The target was the PemK-like, MazF-like toxin of a type II toxin-antitoxin system.

Target sequence: MEDKNGVLAKLHDEVCVVKYAEDLHVGDIIYVQLDSADGINTQGYPTRLKYVVVSGAKSDRKQIAAVLINSENDYSNDPEWQNEQYLLSQKNYADFLEYDSWLDCFEIKELKVRKIVARKAEKKGCLNNYDLRVMMQKLKDSEFIDEHLKKVYGINSFELPEN

Starting minibinder: MGIVSLLISEGQSPSEKIETIREALKALHEIVRILVKSGKMTPEARRILKEEFKEFREKLPELHEQQ

Backbone model:
């Protein structure tokens, strides 16, 4: 009973993690509950639903880098920090975005795929090629992101197809 | 002379220093967000914060090489 439930549940969870990791790609937009350990303000709740864009993965693909999508750009009057924000036009993502939104390229969030699976994240779509190129270039060029993180998540080596 | 030298000590291992610096970097990002959102980001604060980011950016590769 206990042995049976524990073993089967662990095998199921591991298969789900592997399957999900194989299907995640840079540019994918997922909708997932995040907590304060993920570096977001949960406003007093245990978790908060956020749209994030996959921006990289470690070599074992069990951890990913993600960029938050926010409905507001609090940096609009601050040119130094505004350069790290990128406008996503709502009309290009109308299936799930209610407003023009901002990629917060100021910081990368590190997420475990196991957490994403456990939180039953929904894949909502992906960035178009133009927006993906801009996001990845901003991350690669950023002065505010740990260079080691860029390396281990493959951000520095990300290659966009030539047009 | 910056905040980086205040946060790490010679008694820490390279991995302990890296973890300390990365946590400080997360805090630095949050400080920027708070100051901007509250309207309290001054030109001097901006200059200081940008210099602190530069110090973190330059220190972390050194520490990773020591691992």
């Amino acid at each position: 009973m206990e042995d049976k439930n524990g073993v089967l549940a662990k095998l199921h969870d591991e298969v789900c993690v592997v399957k999900y990791a194989e299907d995640l790609h840079v540019g994918d937009i997922i909708y997932v509950q995040l907590d304060s350990a993920d570096g977001i303000n949960t406003q007093g709740y245990p978790t908060r639903l956020k749209y994030v864009v996959v921006s990289g993965a470690k070599s074992d693909r069990k951890q990913i880098a993600a960029v938050l999508i926010n409905s507001e750009n609090d940096y609009s009057n601050d040119p130094e920090w505004q350069n790290e924000q990128y406008l996503l036009s709502q009309k290009n993502y109308a299936d799930f975005l209610e407003y023009d939104s901002w990629l917060d390229c100021f910081e990368i969030k590190e997420l475990k795929v196991r957490k994403i699976v456990a939180r039953k994240a929904e894949k909502k779509g992906c960035l178009n090629n133009y927006d993906l190129r801009v996001m990845m270039q901003k991350l690669k060029d950023s002065e505010f992101i740990d260079e080691h993180l860029k390396k281990v998540y493959g951000i520095n080596s990300f290659e966009l197809p030539e047009n | 002379m910056g905040i980086v030298s205040l946060l790490i000590s010679e008694g820490q291992s390279p991995s302990e220093k890296i973890e300390t610096i990365r946590e400080a970097l997360k805090a630095l990002h949050e400080i920027v967000r708070i100051l901007v959102k509250s309207g309290k980001m001054t030109p001097e604060a901006r200059r200081i914060l940008k210099e602190e980011f530069k110090e973190f950016r330059e220190k972390l590769p050194e520490l990773h090489e020591q691992q």

All structures and effects described here were computed rather than measured, and remain likely but unverified predictions.

The first candidate swapped arginine 46 to glutamate and leucine 60 to aspartate, and the predicted result was a large loss of binding. In the binder's third helix, Arg46 had formed a salt bridge with target Asp78 and rested against Glu80 and Trp81, while Leu60 had touched target Asp146. The candidate could not be placed reliably on the target. Both swaps put negative charge near acidic residues, so repulsion was a plausible cause. The starting sequence remained the working design.

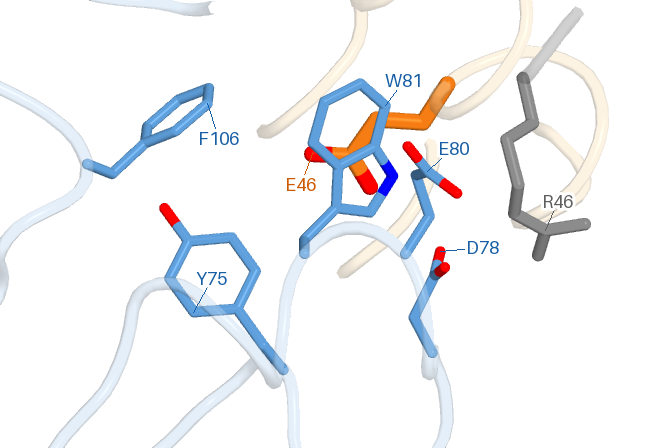
Arginine 46 to glutamate, overlaid on the earlier pose, with the old side chain gray, the new one orange and target residues, including Asp78, Glu80 and Trp81, blue. Each close-up shows one of several predicted models, with close polar atoms joined by dashes; only those that persist from model to model count as bonds in the text.

On the matter of histidine 29 to aspartate and histidine 64 to glycine, predicted binding suffered badly. The binder's His29, in the second helix, had hydrogen-bonded to the backbone of target Phe106 and Phe144 and lain against Phe106 and Glu107, while its His64 had met target His148. No dependable complex emerged. Aspartate probably fitted poorly beside Glu107, and glycine left no side chain for packing.

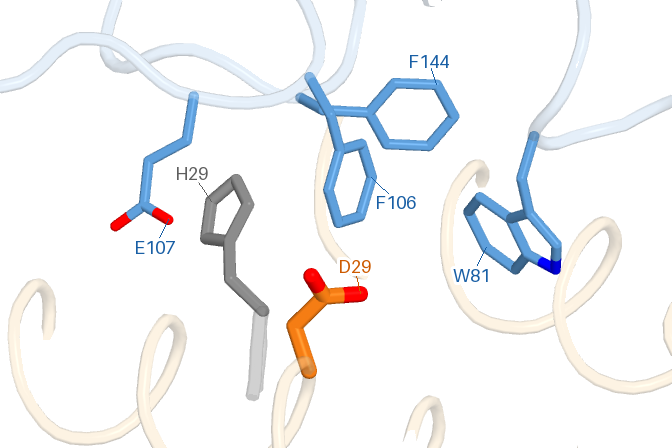
Histidine 29 to aspartate, overlaid on the earlier pose beside target Phe106, Glu107 and Phe144.

As for arginine 33 to valine and arginine 46 to valine, the binder ended up binding far worse in the model, with no settled position. Its Arg33, in the second helix, had hydrogen-bonded to target Tyr75 and formed salt bridges with Asp104 and Glu107. Short, uncharged valines presumably could not replace either arginine's pairing with the target's acids.

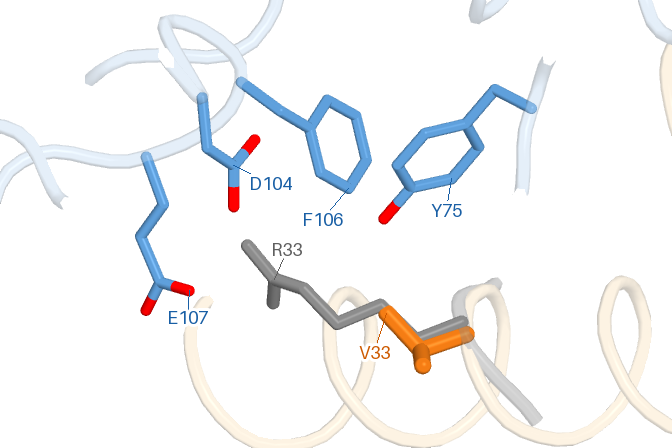
Arginine 33 to valine, overlaid on the earlier pose near target Tyr75, Asp104 and Glu107.

Modeling suggested that, upon swapping arginine 33 to proline and histidine 64 to tyrosine, the binder lost much of its affinity. Its placement was uncertain, but proline removed the charge facing target Asp104 and Glu107 and, lacking a backbone amide hydrogen, may have distorted the helix. Any effect of the tyrosine near target His148 could not be separated out.

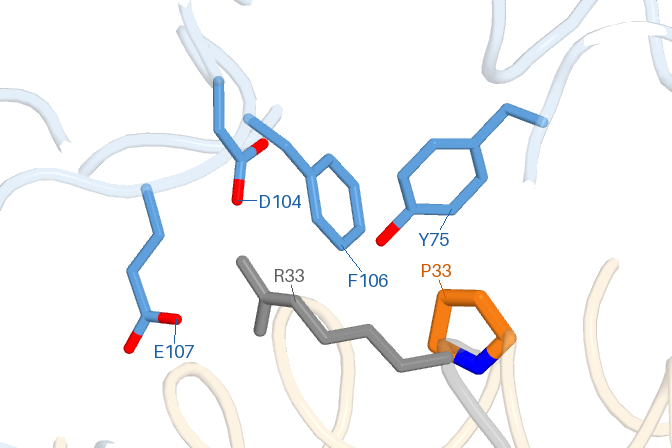
Arginine 33 to proline, overlaid on the earlier pose near target Tyr75, Asp104 and Glu107.

When the binder took on isoleucine 3 to leucine and arginine 33 to lysine, the expected result was a loss of binding. Its Ile3, in the first helix, had made no lasting contact with the target, and the new complex was poorly defined. Lysine kept the positive charge, so arginine's reach and broad hydrogen-bonding group may also have mattered among target Tyr75, Asp104 and Glu107.

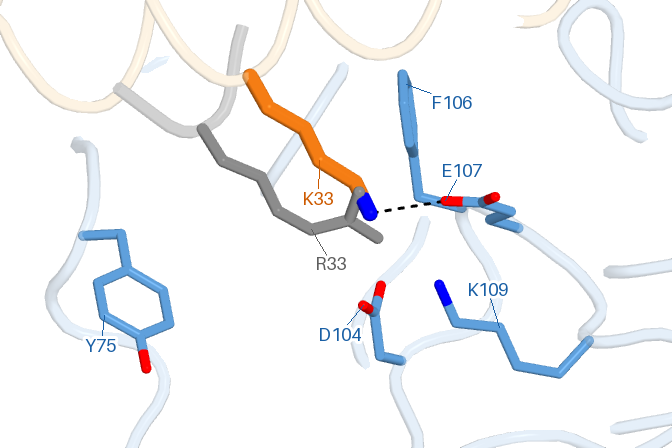
Arginine 33 to lysine, with target Tyr75, Asp104, Glu107 and Lys109.

With valine 32 to isoleucine and valine 36 to tyrosine, computed binding suffered. On the binder's second helix, Val32 had nestled against target Trp81 and Phe106, and Val36 against target Tyr75, Asp78 and Trp81. Both swaps added bulk and may have crowded this aromatic patch, though there was no trustworthy structure to confirm it.

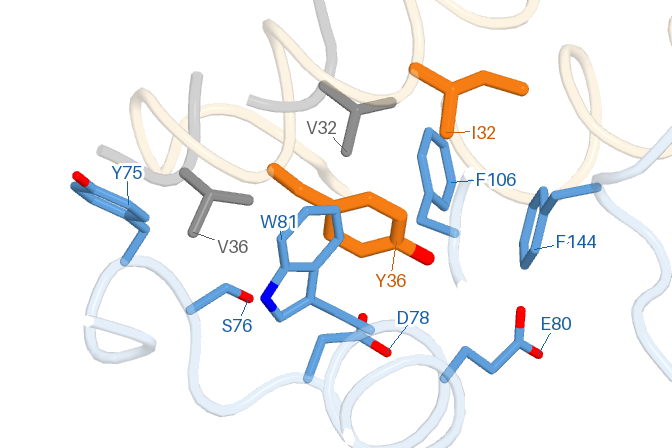
Valine 36 to tyrosine and valine 32 to isoleucine, with target Tyr75, Asp78, Trp81 and Phe106.

As for serine 5 to proline and leucine 25 to methionine, the binder ended up with better predicted binding. Its position 5, in the first helix, had no persistent target contact before or after. In its second helix, Leu25 had grazed target Phe144 and Asp146, and the longer, flexible methionine also brushed Ile145. Binder Lys50 stopped packing against target Glu80. These small changes did not clearly explain the gain. Both swaps entered the working design.

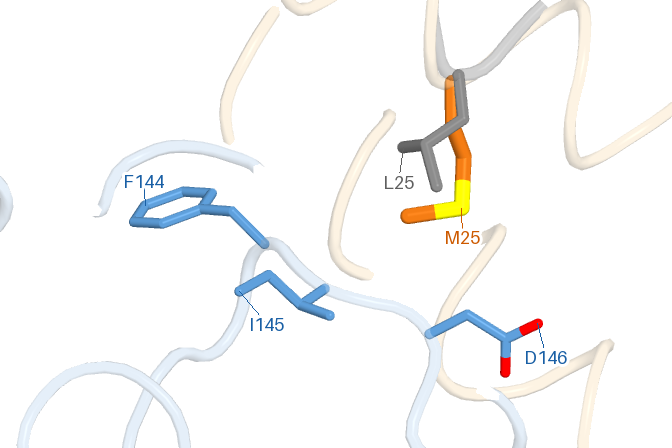
Leucine 25 to methionine, with target Phe144, Ile145 and Asp146.

Modeling suggested that histidine 29 to asparagine with valine 36 to tryptophan cost the binder a great deal of affinity. No convincing bound arrangement was found. Binder Val36 had sat among target Tyr75, Asn77, Asp78 and Trp81, where tryptophan was probably too large, and asparagine removed the ring that had lain against target Phe106 and Glu107.

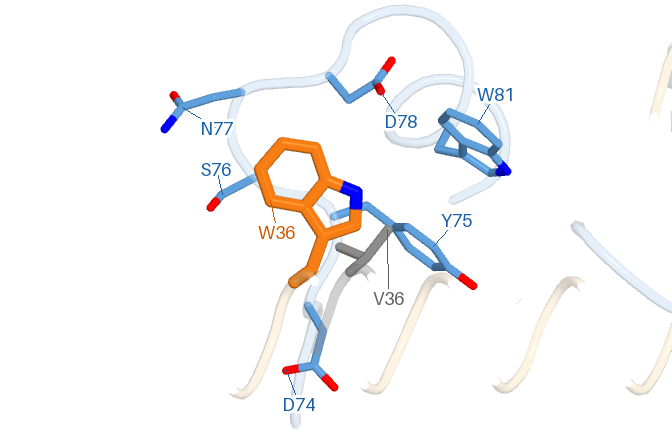
Valine 36 to tryptophan, with target Tyr75, Asn77, Asp78 and Trp81.

When the binder took on arginine 46 to glutamate and arginine 57 to lysine, the predicted result was a steep loss of binding. Its Arg57, in the third helix, had held target Glu143 through a salt bridge and a backbone hydrogen bond. The new contacts could not be established, but reversing the charge opposite target Asp78 was again a likely contributor.

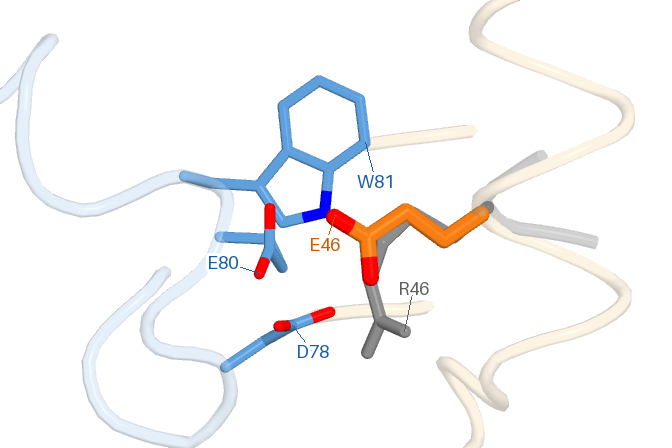
Arginine 46 to glutamate, overlaid on the earlier pose beside target Asp78, Glu80 and Trp81.

On the matter of arginine 46 to lysine and leucine 60 to phenylalanine, modeled binding suffered heavily. The candidate had no reliable placement despite keeping its charge. Lysine may have failed to reproduce arginine's fit against target Asp78, Glu80 and Trp81, or phenylalanine may have been too bulky beside target Asp146.

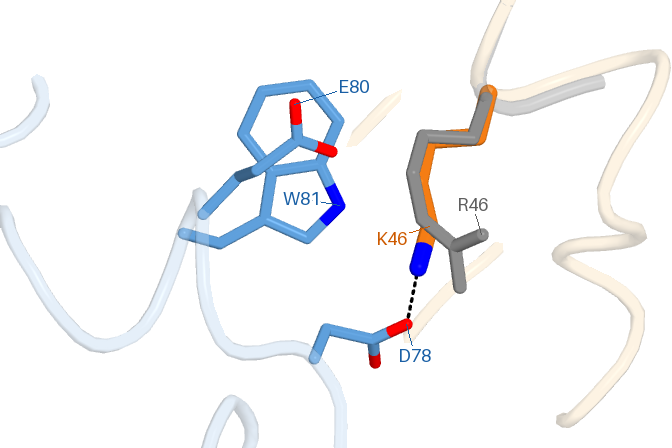
Arginine 46 to lysine, with target Asp78, Glu80 and Trp81.

As for histidine 29 to asparagine and lysine 50 to isoleucine, the binder was predicted to bind worse. Its Asn29 still touched target Phe106 but lacked histidine's backbone hydrogen bonds and contact with Glu107. In its third helix, Ile50 lay against target Glu80 and Trp81 without lysine's salt bridge and backbone hydrogen bond to Glu80. Either loss could have contributed. Binder Val36 also parted from target Trp81.

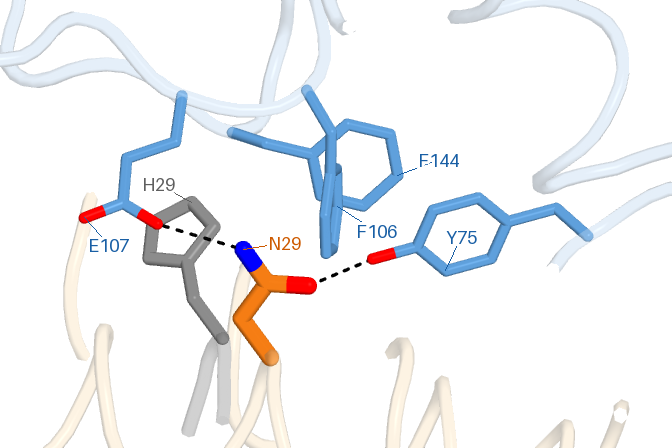
Histidine 29 to asparagine, with target Phe106, Glu107 and Phe144.

Modeling suggested that, upon swapping histidine 29 to phenylalanine and valine 32 to methionine, the binder roughly retained its affinity. Its Phe29 gave up the hydrogen bonds but packed against target Phe106, Glu107 and Phe144, while its Met32 kept valine's neighbors. Aromatic packing may have compensated, although contacts shifted elsewhere too: binder Met25 settled onto target Phe144, and binder Phe53 left target Phe106. Neither swap was kept.

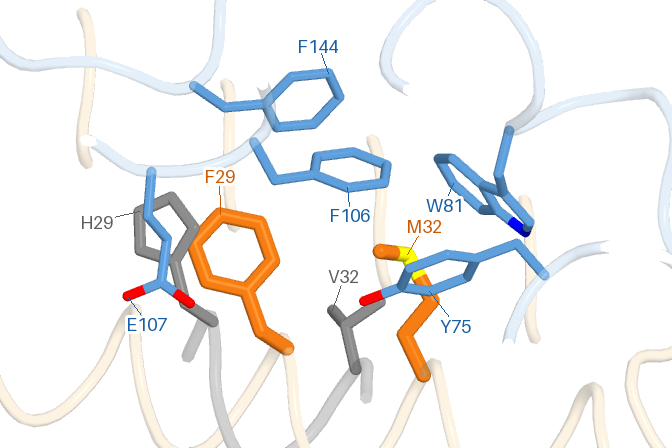
Histidine 29 to phenylalanine and valine 32 to methionine, with target Trp81, Phe106, Glu107 and Phe144.

When the binder took on proline 61 to threonine and histidine 64 to tyrosine, the computed result was an improvement in binding. Its Thr61 lightly touched target Glu147, where proline had made no steady contact, and its Tyr64 kept the packing against target His148. Binder Arg22 moved its salt bridge from target Asp146 to Glu110, and binder Arg33 gained contact with target Phe106. Removing proline may have steadied the third helix, or the larger ring may have fitted better. Both swaps joined the working design.

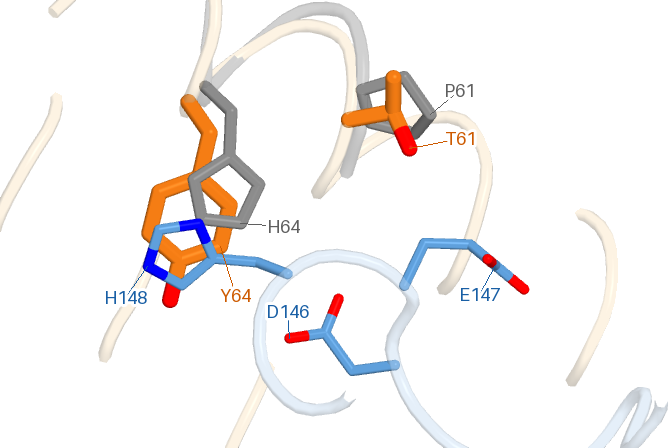
Histidine 64 to tyrosine and proline 61 to threonine, with target Asp146, Glu147 and His148.

With methionine 41 to arginine and tyrosine 64 to histidine, predicted binding suffered. In the loop between the binder's second and third helices, Arg41 kept methionine's contact with target Trp81 and added a salt bridge to Asp78. Binder His64 still met target His148, while binder Lys50 lost its packing against target Glu80. The contacts offered no clear explanation, though the result was consistent with a preference for tyrosine at position 64.

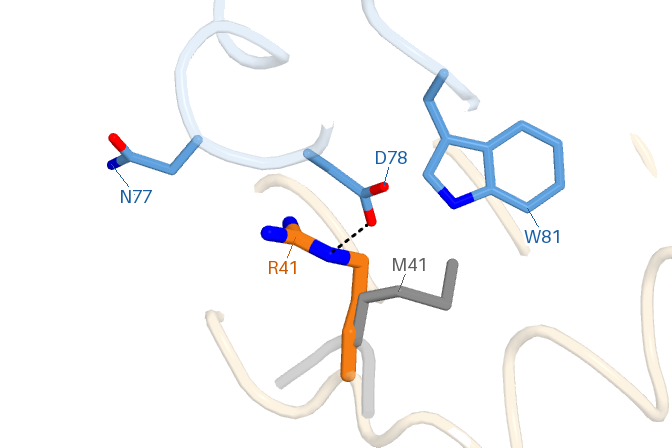
Methionine 41 to arginine, with target Asn77, Asp78 and Trp81.

As for arginine 33 to asparagine and methionine 41 to isoleucine, the binder ended up with far weaker modeled binding and no well-defined position. Asparagine was neutral and probably too short to engage target Asp104 and Glu107. What the branched isoleucine did to the loop's contact with target Trp81 remained unknown.

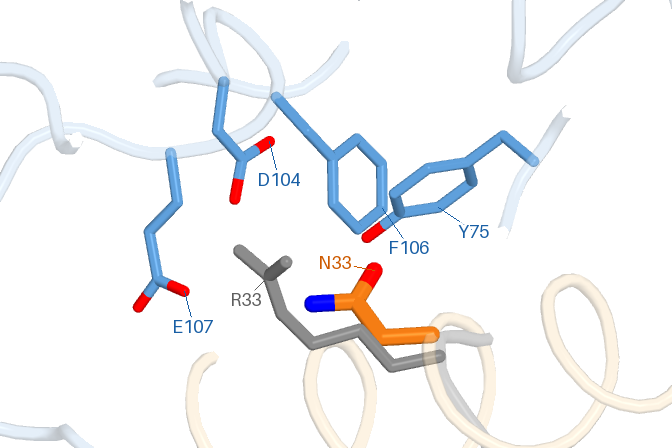
Arginine 33 to asparagine, overlaid on the earlier pose near target Tyr75, Asp104 and Glu107.

Modeling suggested that, upon swapping methionine 25 to phenylalanine and lysine 50 to asparagine, the binder gained affinity. Its Phe25 packed against target Phe144 and Asp146, which methionine had only skimmed. Its Asn50 hydrogen-bonded to target Glu80, replacing lysine's salt bridges to Glu80 and Glu143. Binder Arg46 picked up a salt bridge to target Glu80, while binder Lys37 exchanged its pairing with target Asp74 for contact with Tyr75. Fuller aromatic packing or the rearranged polar contacts could have explained the gain. Both swaps were carried into the working design.

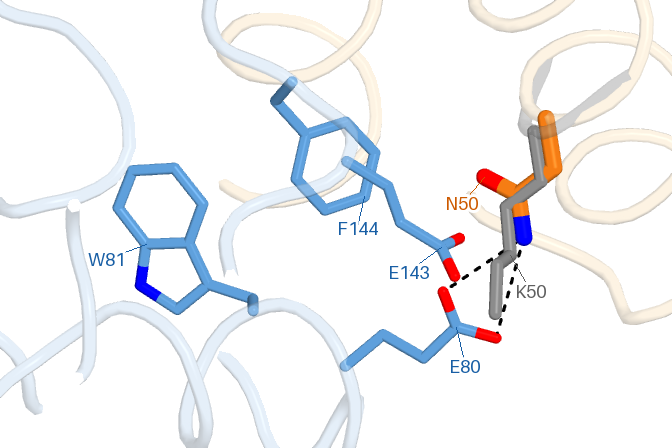
Lysine 50 to asparagine, with target Glu80, Trp81, Glu143 and Phe144.

When the binder took on valine 36 to tyrosine and arginine 46 to lysine, the expected result was a large loss of binding. The complex could not be modeled with confidence. Tyrosine may have crowded target Tyr75, Ser76, Asp78 and Trp81, and lysine may have been less able than arginine to span target Asp78 and Glu80.

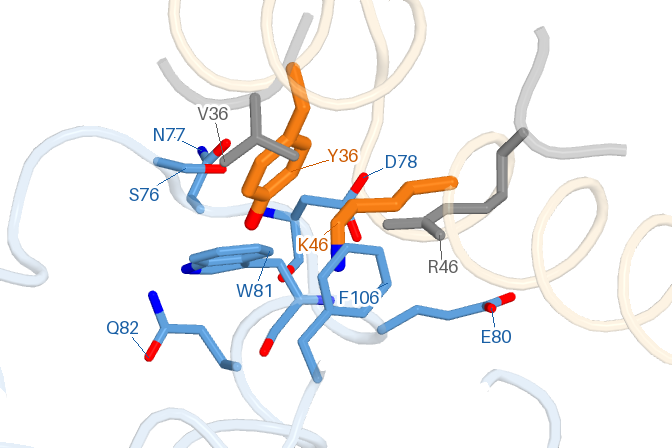
Arginine 46 to lysine and valine 36 to tyrosine, overlaid on the earlier pose near target Ser76, Asp78, Glu80 and Trp81.

On the matter of methionine 41 to alanine and tyrosine 64 to phenylalanine, computed binding suffered severely. Binder Met41 had by then only grazed target Asp78, and alanine touched Trp81 instead. Binder Phe64 still lay against target His148. However, the binder shifted, separating its Phe25 from target Asp146 and its Arg33 from target Trp81 and Phe106. Either the smaller loop residue or the missing hydroxyl might have caused the movement.

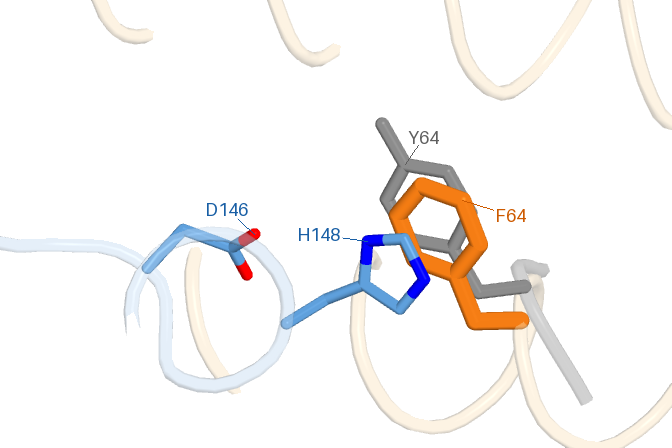
Tyrosine 64 to phenylalanine, with target Asp146 and His148.

As for valine 36 to methionine and arginine 57 to lysine, the binder ended up binding far worse in the prediction. Its Met36 kept contact with target Tyr75 and Asp78 but lost Ser76 and Trp81. Its Lys57 moved the backbone hydrogen bond from target Glu143 to Ser142 and formed salt bridges with Glu143 and Glu147, but came close to target Lys150. Poorer packing and like-charge repulsion may have outweighed the new pairings, and neither swap was kept.

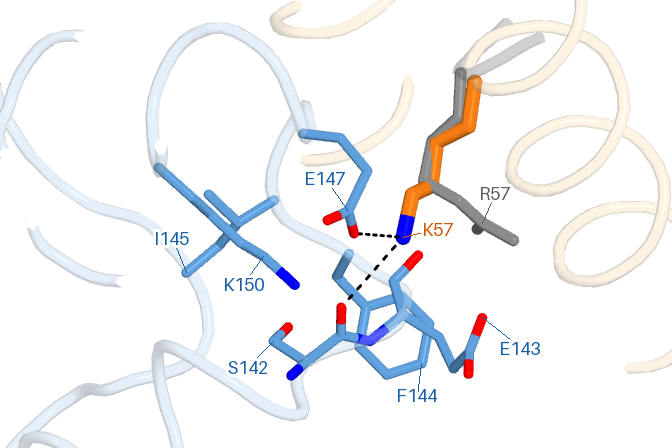
Arginine 57 to lysine, with target Ser142, Glu143, Glu147 and Lys150.

The best design overall carried serine 5 to proline, leucine 25 to phenylalanine (by way of methionine), lysine 50 to asparagine, proline 61 to threonine and histidine 64 to tyrosine. It was predicted to bind far better than the start, with a confidently modeled interface.

Final sequence: MGIVPLLISEGQSPSEKIETIREAFKALHEIVRILVKSGKMTPEARRILNEEFKEFREKLTELYEQQ

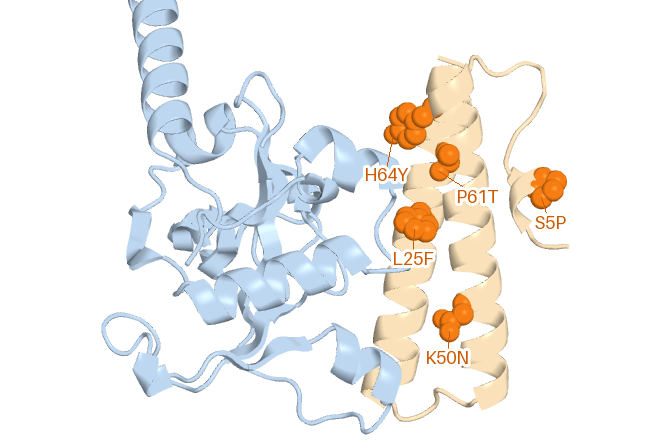
The whole final complex, with the target pale blue, the binder pale orange and side chains that differ from the start as orange spheres.

Because the swaps came in pairs, preferences at single positions remained inferences. The predictions favored a binder that met the target's acidic patches with arginine: Arg33 against target Asp104 and Glu107, Arg46 against target Asp78 and Glu80, and Arg57 at target Glu143. Every candidate that replaced one of these, even with lysine, had weaker predicted binding.

Against the target's aromatic residues, the predictions favored a ring at binder position 29, beside target Phe106 and Phe144, where histidine added backbone hydrogen bonds and phenylalanine was tolerated alongside Met32. They also favored a hydrophobic side chain at binder position 32 and compact valine at 36, beside target Tyr75 and Trp81. Gains came with binder Phe25 against target Phe144, paired with neutral, polar Asn50 at target Glu80, and with binder Tyr64 against target His148, paired with threonine in place of the helical proline at 61.

The modeling argued against acidic residues at binder positions 29, 46 and 60, side chains larger than valine at 36, and proline at 33, and it gave no support to replacing Met41 or Leu60. Added salt bridges did not guarantee better predicted binding, and the favored design combined well-placed arginines with close packing against the target's rings.